# Mutating a minibinder against peptide deformylase

The target is a peptide deformylase from the Terrabacteria group, an enzyme that removes the formyl group from newly made proteins.

Target sequence: MVTVRDSDAAVLRRRSRPIRTVDRTTRQLVADMLVSMRRAQGIGLAAPQVGVPVRLFVADIGRGPLAVVNPRVRRRRGSQVGVEGCLSIPGVYGDVRRARAIEVEGRDLRGRRIVVTSEDLLARVVQHEIDHLNGRPRTSAPPAAPSRAPGGVRPRWPSGTSPWMKRRASSPASPN

Starting minibinder, 77 residues: MSEDDERTLELDDLEFDLLDSGDVYVLIVYYKDPDGDNRQAIFEIEPDDDLDEVLEEISKDVPPGFDRDEVAEWLEQ

In silico complex, binder last:
Amino acid sequence: MVTVRDSDAAVLRRRSRPIRTVDRTTRQLVADMLVSMRRAQGIGLAAPQVGVPVRLFVADIGRGPLAVVNPRVRRRRGSQVGVEGCLSIPGVYGDVRRARAIEVEGRDLRGRRIVVTSEDLLARVVQHEIDHLNGRPRTSAPPAAPSRAPGGVRPRWPSGTSPWMKRRASSPASPN
Amino acid sequence: MSEDDERTLELDDLEFDLLDSGDVYVLIVYYKDPDGDNRQAIFEIEPDDDLDEVLEEISKDVPPGFDRDEVAEWLEQ
Repeated sequence: MVTVRDSDAAVLRRRSRPIRTVDRTTRQLVADMLVSMRRAQGIGLAAPQVGVPVRLFVADIGRGPLAVVNPRVRRRRGSQVGVEGCLSIPGVYGDVRRARAIEVEGRDLRGRRIVVTSEDLLARVVQHEIDHLNGRPRTSAPPAAPSRAPGGVRPRWPSGTSPWMKRRASSPASPN
Repeated sequence: MSEDDERTLELDDLEFDLLDSGDVYVLIVYYKDPDGDNRQAIFEIEPDDDLDEVLEEISKDVPPGFDRDEVAEWLEQ
């Protein structure tokens, strides 16, 4: 996990590059990112956070893993405000406004075109991870003024990092 | 709507990748939904998981024609 205190933290602030060819290296990166996400007790992870500046993220809010290559938000609807933290900026969190529902276009792990729809918590996570790929995390930017609470306790993840089904894949939000 | 039409995919319609990430196996299943849209299902399988339960859960998420025996044989190598 790359953090803002690491010598390599510049990768977190740059726009990640598209993956031109989805291959076994891409699939292995997803597998390794899922392990990293689990160890950090996160519900989302972008490839620059593991030091690989490519446009790939994973997410799992308790319905199984989601992975999208070269994601782009195609459609946004509604609005929500909620708390977000970041694995790369320990101890910092804040309220962030996001679209309530989104459609994301990208590629699967064999390079086929996919469209993923999501709402509520999953939409929040996906928008958060895409901000990492753009080098612009909204709440995860290092604050100019530290927001030190007495005790320095790491925030708990937003509600419902529940230990749900171990291995269910996340389907698109509209499972036809 | 016949049940065979909704459940029938050619045996070669379901492609998958199976990866060893040290701590888990990662199974990725690729298919098309009834509308012809691409779908991807990802599963994490721990070495000490009950294989029958894992394969049953996978079968709930993917179309018929998923070869459970081939996956089980791979995992038992």

The site spans a helical face (target R24 to R39), a stretch around target P65, a strand and loop region (target D108 to I114), and the loop holding target R167. It is rich in arginine, with nonpolar residues in between. All structures and binding outcomes here are computational estimates, and none has been measured.

Each design is made from the best one so far, the incumbent, and compared with it. Mutations always belong to the binder, and target residues are labelled as such.

## Design 1: N38A/R39L

Against the starting design, N38A/R39L is predicted to be far worse. A38 still rests against target R112 but loses the asparagine's hydrogen bond to the target R113 backbone. L39 gives up both a backbone hydrogen bond to target R112 and contact with target P172, and the binder shifts. These polar links may align the strand, though the two mutations cannot be judged separately.

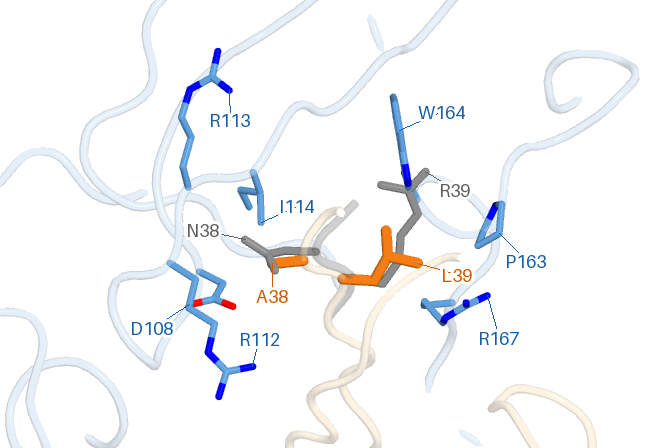
N38A/R39L near target R112 and R113, with old side chains in gray, new ones in orange and target residues in blue. Each close-up shows one of several predicted models, with close polar atoms joined by dashes; the description keeps to bonds found in a majority of the models.

## Design 2: D17F/D49P

Modelling suggests that D17F/D49P hinders recognition of the target. D17 forms salt bridges with target R27 and R110, whereas F17 only lies against them. P49 drops the salt bridge to target R167, and the shifted binder also loses hydrogen bonds from F16 and N38. A new bridge from E6 to target R27 apparently does not make up the difference.

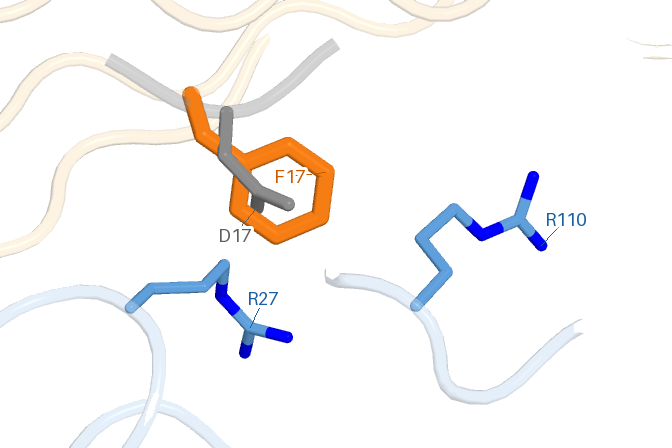
D17F beside target R27 and R110.

## Design 3: Y31L/R39K

The Y31L/R39K variant's predicted grip is about as tight as before. Both positions keep their backbone hydrogen bonds to target R112, which also gains a salt bridge from D12, while the contact with target P172 goes. Lysine preserves the charge and much of the reach of arginine, which may be why it is tolerated. The starting design remains the incumbent.

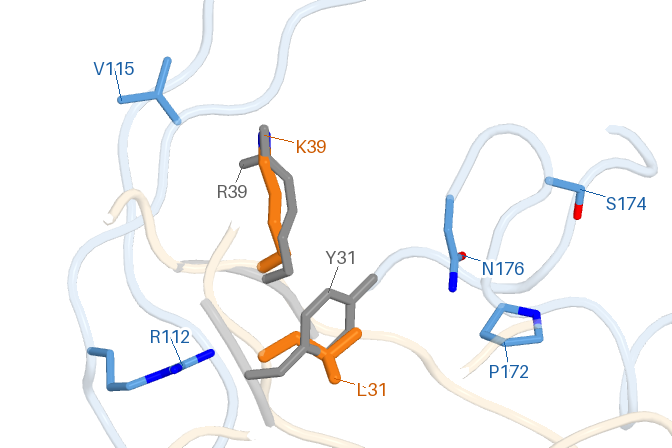
Y31L/R39K with target R112, V115 and P172.

## Design 4: F16R/R39M/F43W

The computed verdict on F16R/R39M/F43W is a large setback. In the incumbent, the backbones of F16 and R39 hydrogen-bond to target R110 and R112 respectively, and F43 only grazes target R167 to A169. The variant cannot be placed reliably on the target, so there are no new contacts to explain the loss.

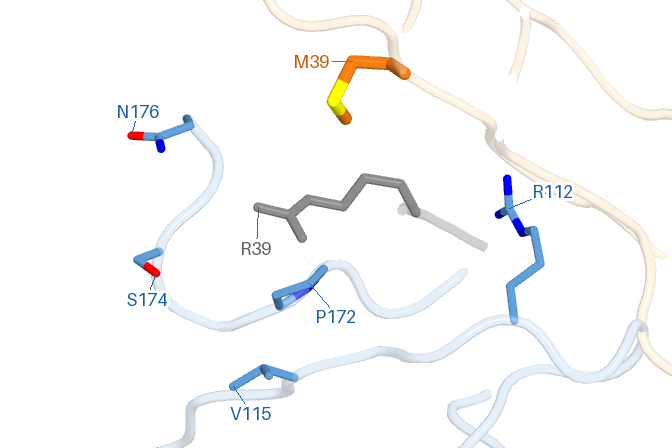
R39M laid onto the earlier design's pose, near target R112 and P172.

## Design 5: D17Y/E44Q/I45D

Should D17Y/E44Q/I45D be adopted, the target is expected to be held far more weakly. Y17 touches target R27 and R110 but cannot pair with their charges. Q44 loses the salt bridge to target R38, which D45 takes over, and neither position retains its contact with target R167. One relocated bridge seems poor compensation for losses at both ends of the site.

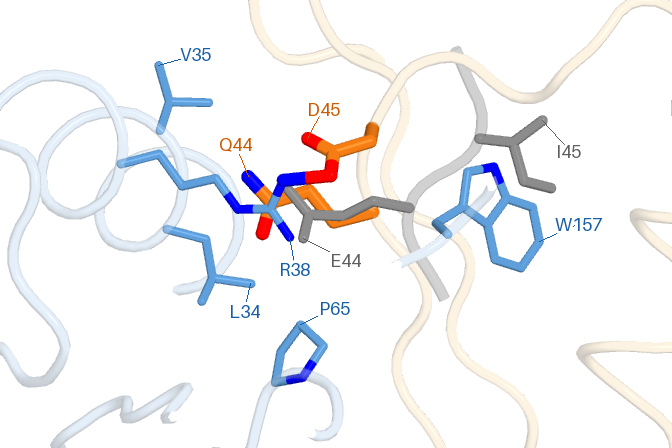
E44Q/I45D near target L34 and R38, with the old binder laid onto the new pose.

## Design 6: R39Q/I42Y

Relative to the incumbent, R39Q/I42Y is computed to be far worse. Q39 loses the backbone hydrogen bond to target R112. Where I42 touches only target P65, the tyrosine also reaches target L34 and L109, but the binder moves, pulling I28 off target R27 and L109 and S21 off target A31. The larger ring may gain its contacts at the expense of the rest of the sheet.

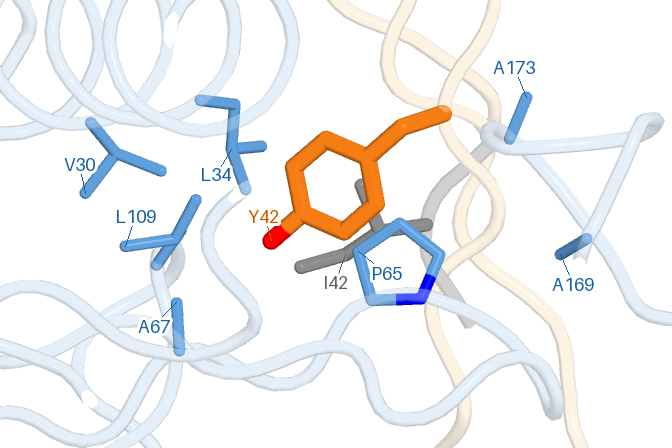
I42Y among target L34, P65 and L109.

## Design 7: L19M/Y31F

The model suggests that L19M/Y31F has little effect on recognition. L19 contacts target R27, and the longer, flexible methionine adds target R24, Q28 and A31. Meanwhile, position 31 loses its backbone hydrogen bond to target R112. Gain and loss may cancel, and neither mutation is kept.

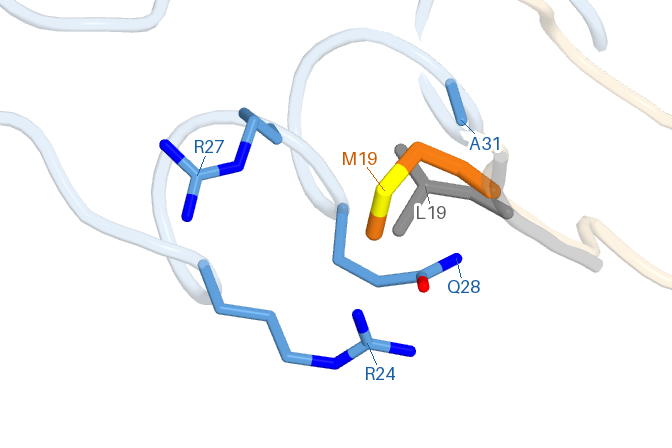
L19M against target R24, R27, Q28 and A31.

## Design 8: L19N/K60R

The L19N/K60R variant's modelled grip is much looser. N19 leaves target R27 to touch target A31 and hydrogen-bond to target D32, while position 60 makes no lasting contact in either form. E15, F16 and D17 all lose polar links to target R110, although D12 and D13 gain salt bridges. A polar residue at 19 plausibly draws the strand out of position.

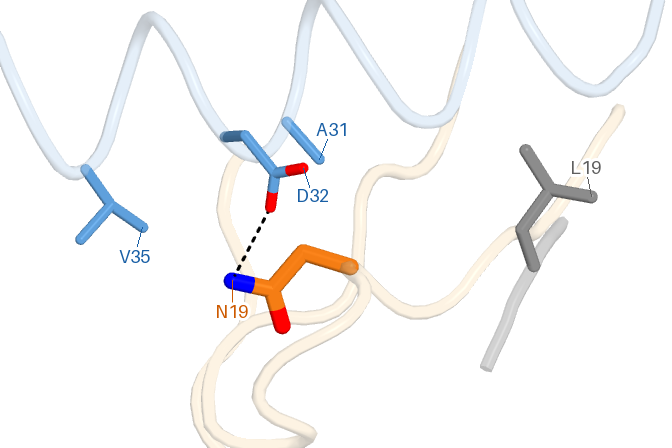
L19N near target A31, D32 and V35, with the old binder laid onto the new pose.

## Design 9: D49E/E57V

In prediction, D49E/E57V amounts to a neutral change and is not carried forward. E49 keeps the negative charge but loses the salt bridge to target R167, and V57 gives up a faint contact with target R168. The bridge from position 49 therefore looks dispensable.

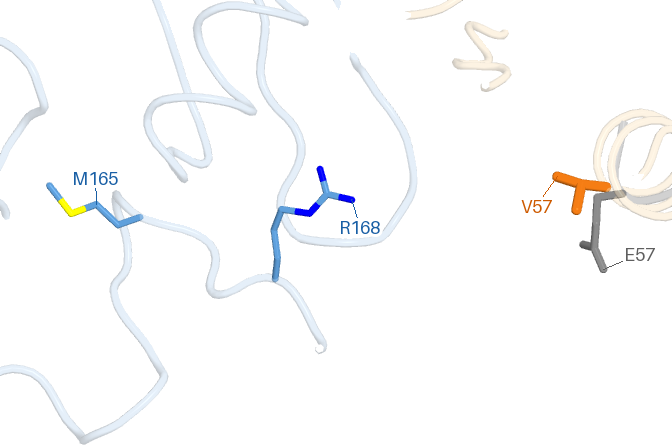
E57V with target M165 and R168.

## Design 10: N38D/E44R

With N38D/E44R, the target is predicted to be held far more weakly. D38 trades the hydrogen bond to the target R113 backbone for a salt bridge with target R112. R44 pairs with target D60 instead of target R38 and loses contact with target L34 and R167. Q40 also slips off target L109, suggesting that the new charge pairs come at the cost of overall fit.

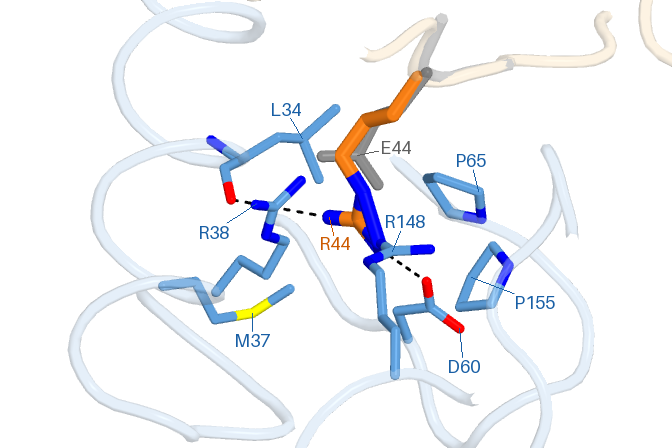
E44R near target L34, R38 and D60, with the old binder laid onto the new pose.

## Design 11: D17Y/I42W

Compared with the incumbent, D17Y/I42W is modelled as far worse. Y17 again forfeits the salt bridges to target R27 and R110. W42 extends beyond target P65 to target L34 and R38, while S21 leaves target A31 and I28 leaves target R27. The resemblance to design 6 suggests that bulk at 42 unseats the sheet.

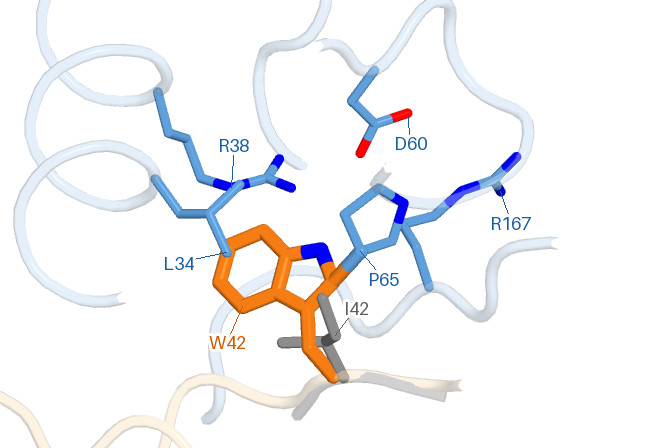
I42W near target L34, R38 and P65, with the old binder laid onto the new pose.

## Design 12: D17S/E46F

Modelling suggests that D17S/E46F enhances recognition, making it the new incumbent. S17 loses both salt bridges and only brushes target R110. E46 had scarcely reached target R167, whereas F46 settles against target W164, an aromatic pairing that may help. E6 picks up a salt bridge to target R27, but it also does so in the unsuccessful D17F and D17Y designs, so that alone cannot explain the gain. Neither mutation can be credited separately.

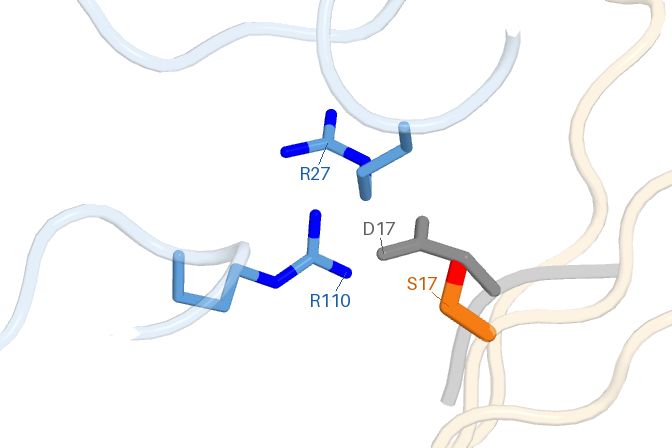
D17S beside target R27 and R110.

## Design 13: Y25K/A41V

The Y25K/A41V variant's predicted grip is tighter, and both mutations join the incumbent. Neither position has a lasting target contact before or after. The binder shifts, losing the S21 hydrogen bond to the target A31 backbone and the D23 salt bridge to target R39. The contacts do not explain this improvement.

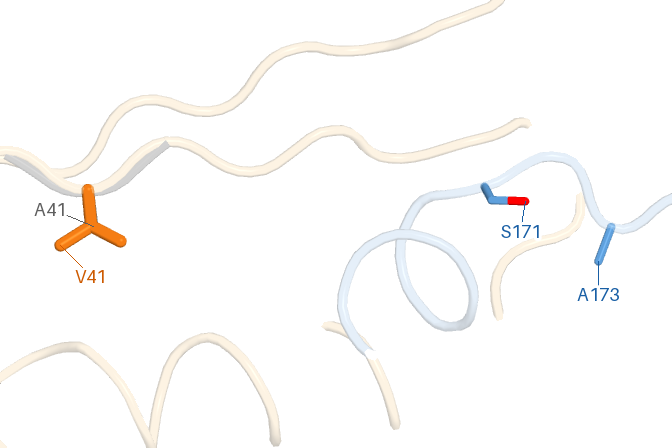
A41V with target S171 and A173.

## Design 14: I42Y/E44R

The computed result for I42Y/E44R is a large setback. Y42 spreads from target P65 onto target L34, L66, A67 and L109, and S21 and I28 again lose their former packing. R44 bridges to target D60 but puts a positive charge beside target R38, previously the partner of E44. Crowding and repulsion could both contribute.

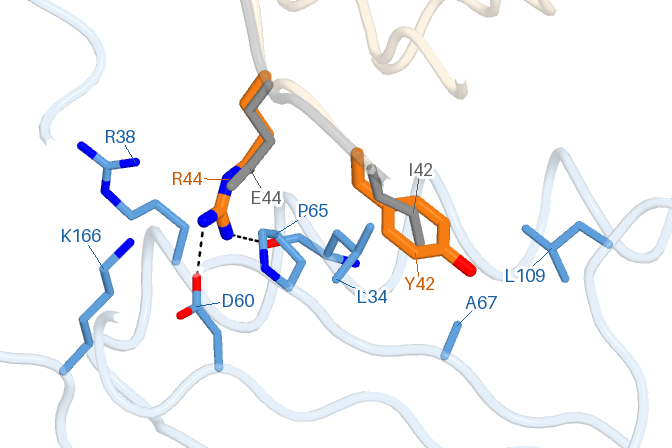
I42Y/E44R among target L34, R38, D60 and P65.

## Design 15: D4F/I45V

Should D4F/I45V be adopted, the target is expected to be held about equally tightly, so the incumbent stands. D4 only skims target R24, while F4 makes backbone hydrogen bonds to target R24 and Q28 and leans on target A31. D20 and S21 lose contacts along the same helix, so one attachment seems to replace another. Position 45 has no persistent contact with either side chain.

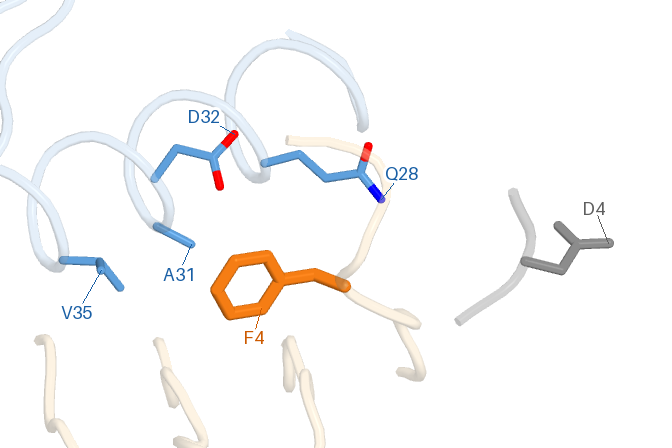
D4F near target Q28, A31 and D32, with the old binder laid onto the new pose.

## Design 16: I42T/E44N

Against the incumbent, I42T/E44N is predicted to be far worse. T42 stays on target P65 and adds a hydrogen bond to its backbone. N44 exchanges the salt bridge with target R38 for a hydrogen bond to target D60, and I28 and Y30 lose packing. Polar groups must shed water to bind, and the new bonds may not repay that cost on this partly nonpolar surface.

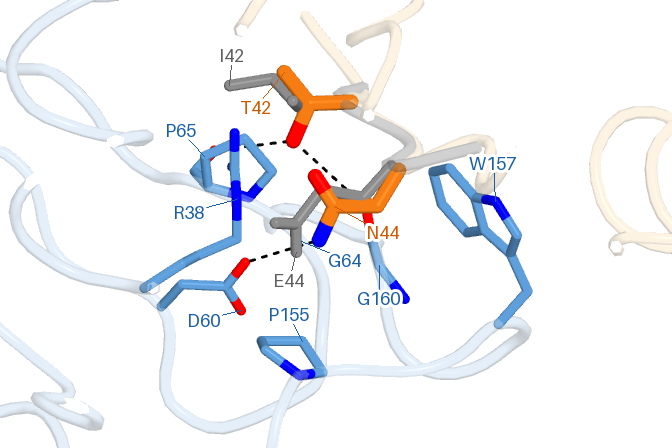
I42T/E44N near target R38, D60 and P65, with the old binder laid onto the new pose.

## Design 17: D4G/Y30F/E44M

The model suggests that D4G/Y30F/E44M enhances recognition, and all three mutations are carried forward. M44 gives up the salt bridge to target R38 but nestles against target L34, V35, R38 and P65, and it removes a negative charge near target D60. G4 gains a backbone hydrogen bond to target R24, while F30 keeps the tyrosine's contacts with target D108, L109 and R110. Nonpolar packing at 44 is a plausible cause, though no design isolates it.

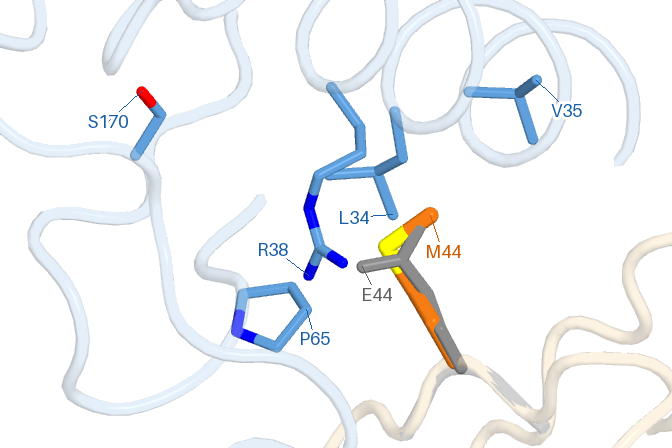
E44M among target L34, V35, R38 and P65.

## Design 18: E15P/D61S

The prediction for E15P/D61S is a setback. E15 forms salt bridges with target R110 and R112, whereas P15 merely touches target R110. Position 61 has no stable contact either way, and G4 loses its hydrogen bond to target R24. The lost charge pairing is a likely cause, and proline, lacking a backbone NH, may also disturb the strand.

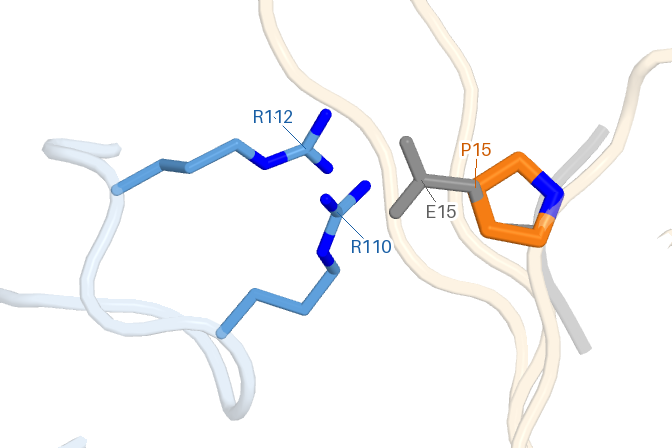
E15P beside target R110 and R112.

## The final design

Design 17 is the best overall, carrying D4G/D17S/Y25K/Y30F/A41V/E44M/E46F. It is predicted to be far better than the start, and its interface is modelled with confidence.

Final sequence: MSEGDERTLELDDLEFSLLDSGDVKVLIVFYKDPDGDNRQVIFMIFPDDDLDEVLEEISKDVPPGFDRDEVAEWLEQ

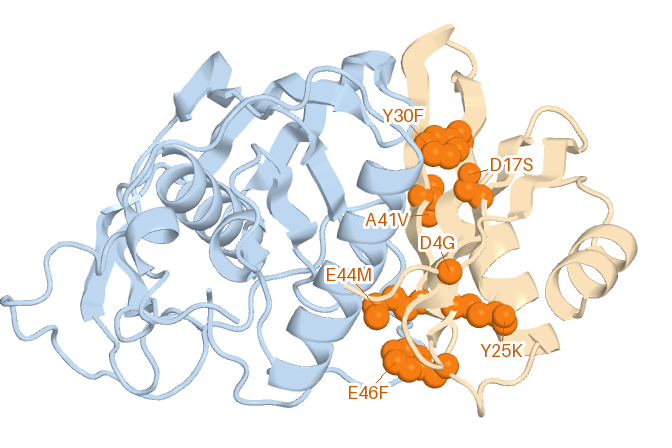
The whole final complex, with the target in pale blue, the binder in pale orange and side chains that differ from the start as orange spheres.

## What this target wants from a binder

The predictions favor a sheet with a largely nonpolar face. L19, V24, V26 and I28 cover the target helix from R27 to V35, and an aromatic ring at 30 lies on target D108 to R110. Isoleucine at 42 meets target P65, and a flexible nonpolar chain at 44 fits among target L34, V35, R38 and P65. In the final pose, F46 rests against target R38 and R167.

Around that face, they favor well-placed polar groups: acids at 6 for target R27 and at 15 for target R110 and R112, and amides at 38 and 40 for the target backbone at R113, A67 and L109. Not every salt bridge is needed, since the best design does without those from 17 and 44.

Because mutations come in groups, the cautions are inferences. The predictions disfavor aromatic rings at 17 or 42, threonine at 42, arginine or an amide at 44, asparagine at 19, proline at 15, and replacing N38. At binder position 39, lysine is tolerated, while every design with an uncharged replacement fares far worse. Extra contacts at one position tend not to pay when they pull the sheet, especially I28, away from the target.